The starting design was a nanobody against the UPF0102 protein THEYE_A1950 from Thermodesulfovibrio yellowstonii.

Target: MARIELGKEGEKLAIDYLLTKGYKILEKNFRTPFGEIDIIAKDGNFIVIIEVKRRLSDKFGKPELSVNYTKQQKLKKLALYYISMLKKEYPVRFDVIAINDKKIEHIENAFF

Starting nanobody: QVKLEESGGGSVQTGGSLRLTCAASGRTLIRYIVGWFRQAPGKEREFVSGIIVNVDLTGYADSVKGRFTISRDNAKNTVDLQMNSLKPEDTAIYYCAAVRGLGSATSASYWSYWGQGTQVTVSS

The two are predicted to dock like this:
């Protein structure tokens, strides 16, 4: 399935947004042969796994903001691995940040 | 310290199958990422497949997807690579490697522990 690739400019926009919202950025552009996480951040006590989508699809229809089931399963497993390396347990949240040219839409708890 | 030993290498004709086993001692693999790399003559060591053992999440190089399957056996403390539909291009020394942590899993320099390697030869 095709998906929107995170560019350096899109990543920077998302990170800047998250910082203005008080998040702490833990990891960015975590890419492995097992899957990819665009941003790992901390929001209060939550470890937040963030998928960034950047498209110009407004010109061709409304972009799909959901994360497909296969990607959801990969992100959940990667999150479990990440938190298993931390010294204490944290609740985990999965968010989407959609970037459409000039606008950011942040969907908290995009999936469970 | 974890020690890794590969086994199962050998010679096979094109289209054949081999199963490699990476056996670990010293530490359980459950907290490691385990991977298989290979190195053909005159080439750099390249990533083949990997598994994040505690969550059973696997990954594959494009050149082997659909043909190779990586799996774990936590009771035996092993990680296997089932190689089907083998091609002459798969001829190489295959190495098992292990690491704990985040980073680039495809870069050989990121991996901490290595086995001695096992030869796989695929003839026409």
């Amino acid at each position: 399935m095709a998906r929107i690739e995170l560019g350096k400019e899109g990543e920077k926009l998302a990170i800047d947004y998250l910082l203005t919202k008080g998040y702490k950025i833990l990891e960015k552009n975590f890419r492995t042969p097992f899957g990819e996480i665009d941003i790992i951040a901390k929001d209060g006590n939550f470890i937040v796994i963030i998928e960034v989508k950047r498209r110009l699809s407004d010109k061709f229809g409304k972009p799909e903001l959901s994360v497909n089931y296969t990607k959801q399963q990969k992100l959940k497993k990667l999150a479990l691995y990440y938190i298993s390396m931390l010294k204490k347990e944290y609740p985990v949240r999965f968010d989407v940040i959609a970037i459409n040219d000039k606008k950011i839409e942040h969907i908290e708890n995009a999936f469970f | 310290q974890v020690k890794l030993e590969e086994s199962g290498g050998g010679s096979v004709q094109t289209g054949g199958s081999l199963r490699l086993t990476c056996a670990a001692s010293g530490r359980t693999l459950i907290r490691y990422i385990v991977g298989w790399f290979r190195q053909a003559p005159g080439k750099e060591r390249e990533f083949v497949s990997g598994i994040i053992v505690n969550v059973d999440l696997t990954g594959y190089a494009d050149s082997v997807k659909g043909r190779f399957t990586i799996s774990r056996d936590n009771a035996k403390n092993t990680v296997d690579l089932q190689m089907n539909s083998l091609k002459p291009e798969d001829t190489a020394i295959y190495y098992c490697a292990a690491v704990r942590g985040l980073g680039s899993a495809t870069s050989a320099s990121y991996w901490s522990y290595w086995g001695q390697g096992t030869q796989v030869t695929v003839s026409s």

Numbering is sequential along each chain, not by an antibody scheme. All structures and effects described were predicted by computer and may not reflect real binding.

The nanobody sat across a target helix and a neighboring loop. Its I33 (CDR1) and I52 (CDR2) packed against target F34 and Y81, with V55 and L57 farther along the helix. In CDR3, the G101 backbone hydrogen-bonded to target Y81, and L102 lay against target F30, Y81, Y82 and M85. Binder A105, T106 and framework F47 covered target P33.

## Step 1: L57D

Predicted affinity after L57D was reduced relative to the start. In CDR2, leucine had packed against target F34, K74, K77 and L78; the variant had no reliable placement. Despite the nearby lysines, this site probably suited a nonpolar side chain better than a short acid.

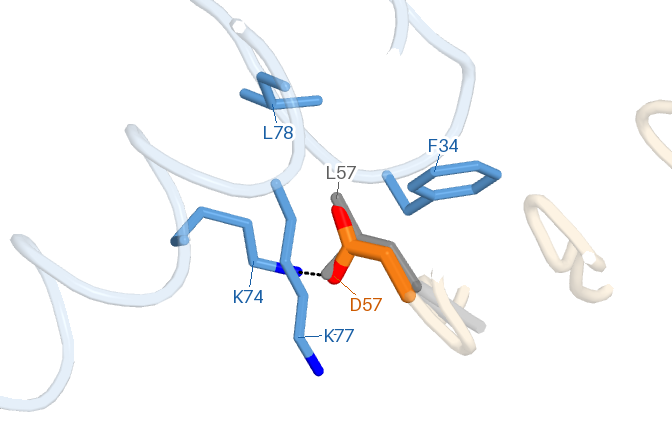
L57D beside target F34, K74, K77 and L78, with the old side chain gray, the new one orange and target residues blue. Only one of the repeated predictions is pictured each time, with dashes for its possible hydrogen bonds; the text goes by what most predictions agree on, which may be fewer bonds.

## Step 2: T58R

According to the prediction, T58R made the binder worse at holding the target. This CDR2 threonine had only grazed target P33 and F34, too little contact to explain why the variant's docking became uncertain.

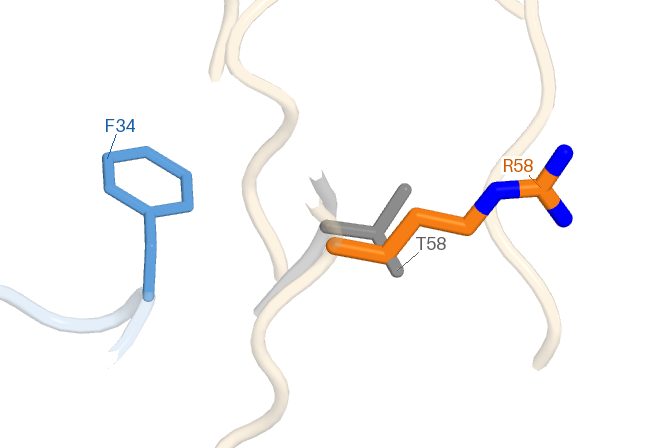
T58R near target F34.

## Step 3: R100Y+L102F+G103K

Taken together, R100Y+L102F+G103K appeared to favor modelled binding, and this CDR3 variant became the current lead. Where arginine had brushed target Y81, Y100 packed on target M85. F102 kept target F30, Y81 and Y82 and exchanged M85 for I40, while position 103 stayed peripheral. Binder R31 also gained hydrogen bonds to target Y81 and S84. The added rings plausibly suited this hydrophobic patch, though the step could not apportion credit.

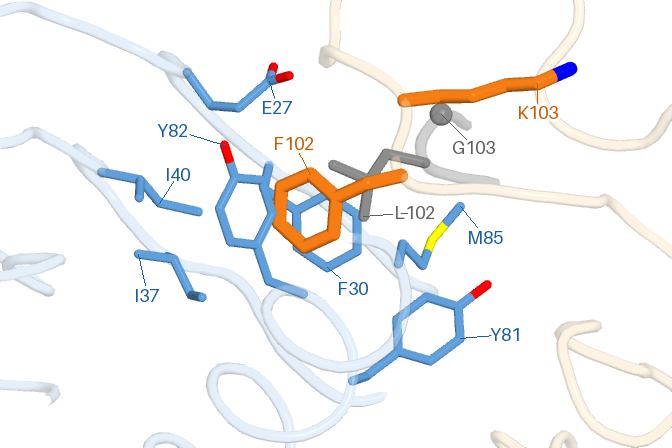
L102F and G103K with target residues including F30, I40, Y81, Y82 and M85.

## Step 4: Y32S+F102L+W111R

Y32S+F102L+W111R seemed to diminish predicted affinity sharply. Binder Y32 had lightly touched target Y81, F102 had occupied the hydrophobic patch, and W111 in CDR3 had rested on target P33. With three rings removed at once, no convincing complex emerged, and no single loss could be blamed.

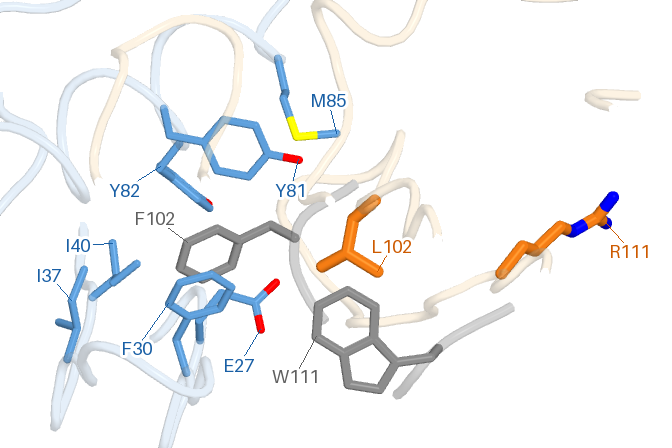
F102L and W111R laid onto the earlier design's pose, with target residues including F30, I40, Y81 and Y82.

## Step 5: N54L+T106D

N54L+T106D was flagged as a possible gain in computed affinity and joined the current lead. In CDR2, leucine kept asparagine's packing on target Y81 but gave up its hydrogen bond to target S84. Position 106 in CDR3 had no lasting contact before or after. The contacts left the gain unexplained.

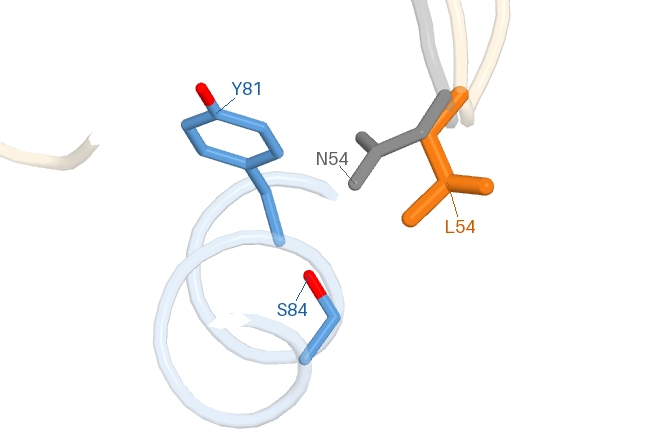
N54L beside target Y81 and S84.

## Step 6: G101L

The G101L variant probably bound far worse, by the prediction. Glycine's backbone had hydrogen-bonded to target Y81, and the leucine variant could not be placed with confidence. CDR3 may need glycine's small size or backbone freedom to approach the tyrosine.

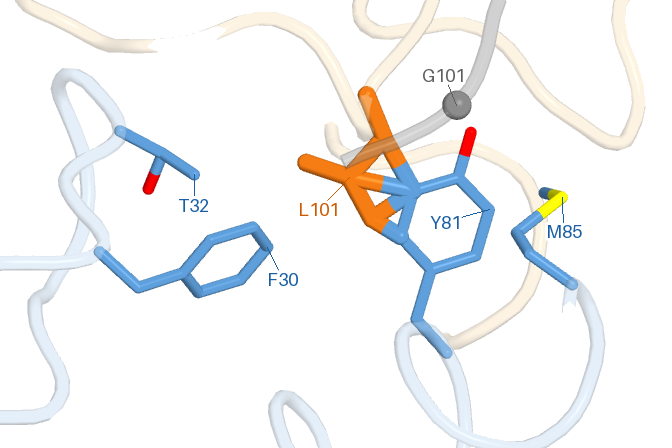
G101L among target F30, T32, Y81 and M85.

## Step 7: I33L+L54S+D56G

Expected affinity after I33L+L54S+D56G was greatly reduced. Binder L33 retained target F34 and Y81 and added T32, but S54 merely skimmed target Y81, and G56 lost aspartate's faint contact with target K77. Binder F102 also left target I40. Thinner CDR2 packing may have contributed, but the substitutions were not separated.

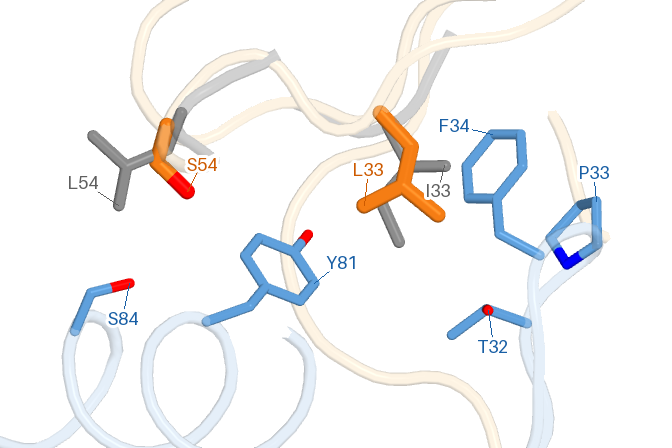
I33L and L54S with target T32, P33, F34, Y81 and S84.

## Step 8: V99L

According to the prediction, V99L made the binder better at holding the target, and it was carried forward. Both side chains hardly touched target Y81, so the effect was probably indirect, perhaps through a resettled CDR3. Binder F47 gained packing on target F34, the D56 backbone hydrogen-bonded to target K77, and S104 bonded to the target R31 backbone. Packing was lost between binder R31 and target M85, binder L54 and target Y81, and binder A105 and target R31.

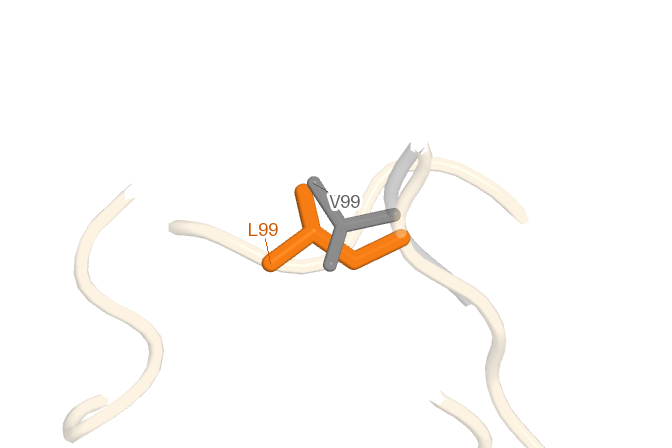
V99L, with no target residue close enough to be drawn.

## Step 9: R31H+V55W+G59W

As a set, R31H+V55W+G59W appeared to disfavor modelled binding strongly. Binder R31 in CDR1 had made a backbone hydrogen bond to target Y81, V55 had packed on target K77 and L80, and G59 had just reached target F34. The variant found no dependable pose, possibly because two tryptophans crowded CDR2.

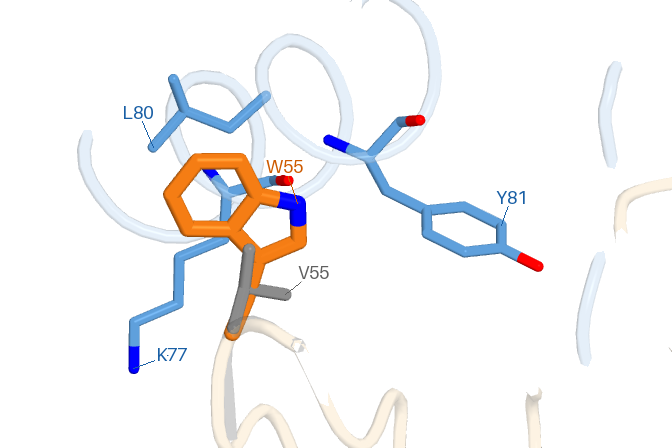
V55W laid onto the earlier design's pose, beside target K77, L80 and Y81.

## Step 10: R31K+V55Q

R31K+V55Q seemed to diminish predicted affinity greatly. Binder K31 kept the bond to target Y81 and added contacts with S84 and M85, while Q55 retained target K77 and L80 and reached Y81. Elsewhere, binder F47 left target F34, and D56 lost its bond to target K77. Those losses may have outweighed the local gains.

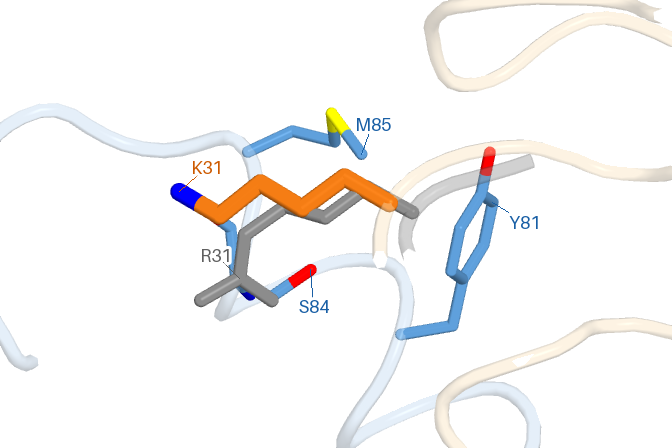
R31K with target Y81, S84 and M85.

## Step 11: F102Y

F102Y was flagged as a possible loss in computed affinity. Phenylalanine had packed on target E27, F30, I40, Y81 and Y82. Tyrosine hydrogen-bonded to E27 but kept only E27 and F30 as packing partners, and binder R31, D56 and S104 each lost a hydrogen bond. Satisfying the hydroxyl may have drawn the ring out of the hydrophobic patch.

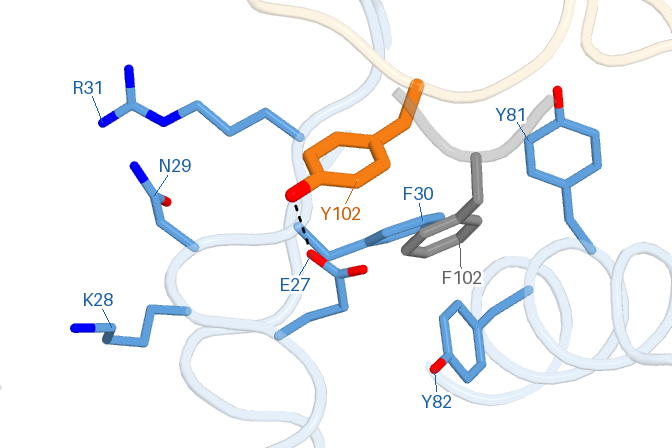
F102Y with target residues including E27, F30, Y81 and Y82.

## Step 12: I33F+I51N+T58V

The I33F+I51N+T58V variant probably bound much worse in the model, with no settled position on the target. Binder I33 had packed on target Y81, whereas I51 and T58 had only brushed target F34. Crowding at 33 or a polar residue unsettling the fold at 51 could each have been responsible.

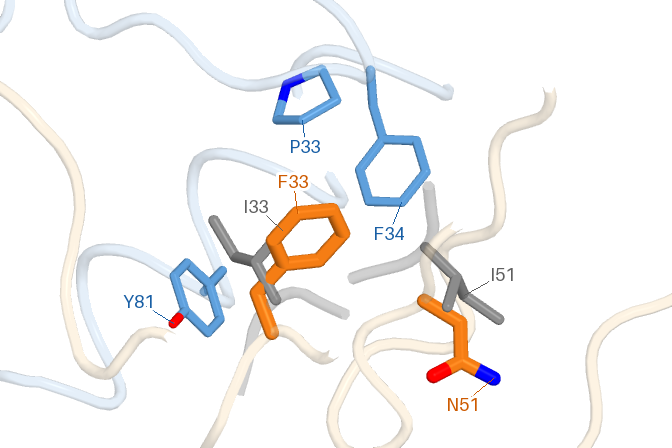
I33F and I51N near target P33, F34 and Y81.

## Step 13: L57P

Predicted affinity after L57P was steeply reduced, and the docking became unreliable. Like aspartate, proline probably could not replace leucine's nonpolar reach across target F34, K74, K77 and L78. Its ring may also have distorted CDR2.

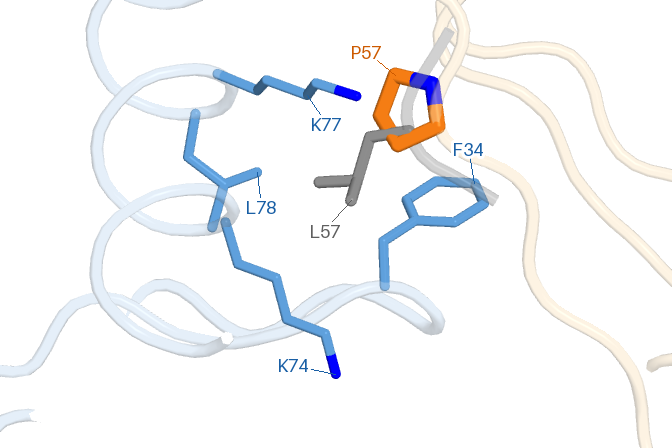
L57P beside target F34, K74, K77 and L78.

## Step 14: G59F

According to the prediction, G59F made the binder far worse at holding the target. The ring packed on target F34, which glycine had only grazed, and binder I33, L99 and K103 gained contacts. However, binder L57 lost target F34, F47 lost target P33, and F102 lost target I40. The added bulk seemed to displace established packing.

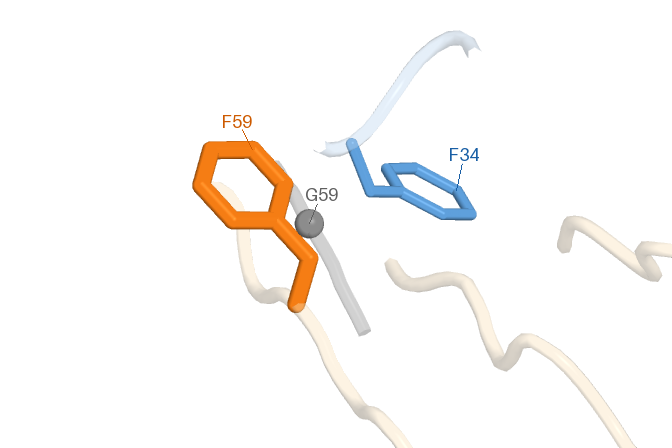
G59F against target F34.

## Step 15: F102L

Taken on its own, F102L appeared to disfavor modelled binding. Of phenylalanine's partners, leucine retained only a light touch on target F30. Binder F47 also left target F34, and the salt bridge that D106 had by then formed with target R31 disappeared. The result suggested that phenylalanine had contributed to the gain in step 3.

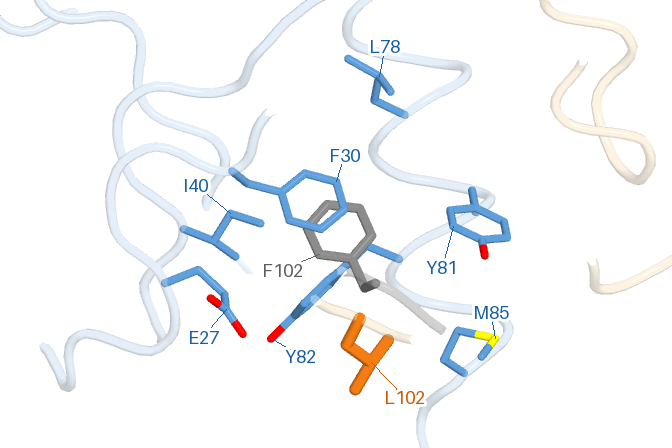
F102L with target residues including F30, I40, Y81 and Y82.

## Step 16: R31W+Y32Q+F102V

R31W+Y32Q+F102V seemed to diminish predicted affinity severely. Binder W31 lacked arginine's backbone bond to target Y81, and Q32 lost tyrosine's slight contact with it. V102 packed only on target Y81 and M85, apparently too short to span the patch, and binder S104 lost its bond to target R31. The blame could not be divided.

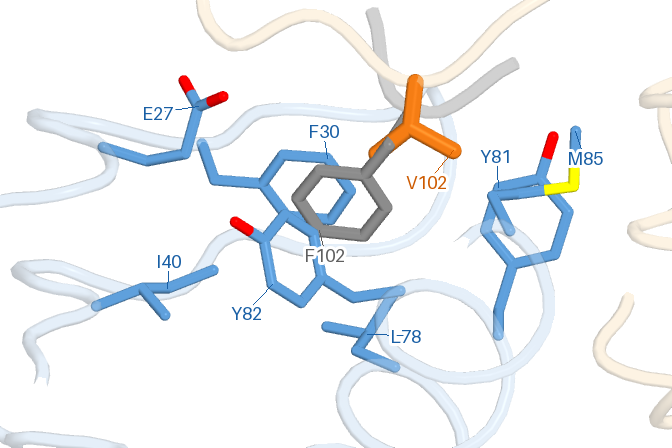
F102V with target residues including F30, I40, Y81 and M85.

## The final design

The best design came from step 8 and carried N54L+V99L+R100Y+L102F+G103K+T106D. It was predicted to bind far better than the start, with moderate confidence in its interface.

Final nanobody: QVKLEESGGGSVQTGGSLRLTCAASGRTLIRYIVGWFRQAPGKEREFVSGIIVLVDLTGYADSVKGRFTISRDNAKNTVDLQMNSLKPEDTAIYYCAALYGFKSADSASYWSYWGQGTQVTVSS

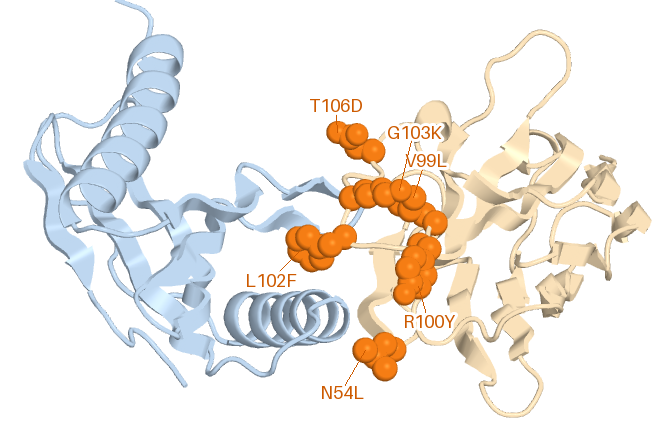
The whole final complex, with the target pale blue, the binder pale orange and side chains differing from the start as orange spheres.

The predictions favored nonpolar packing around target F34 and Y81, supplied by binder I33, F47 and I52, with V55 and L57 along the helix. They preferred phenylalanine at 102, spanning target F30, I40, Y81 and Y82, and leucine at 99, just off the interface. Polar contacts completed the best model: the binder R31 and G101 backbones bonded to target Y81, the D56 backbone to target K77, and S104, A105 and D106 engaged target R31.

They disfavored aspartate or proline at 57, arginine at 58, bulk in place of the glycines at 59 and 101, and tyrosine or leucine at 102. New contacts tended not to help when established packing was lost with them.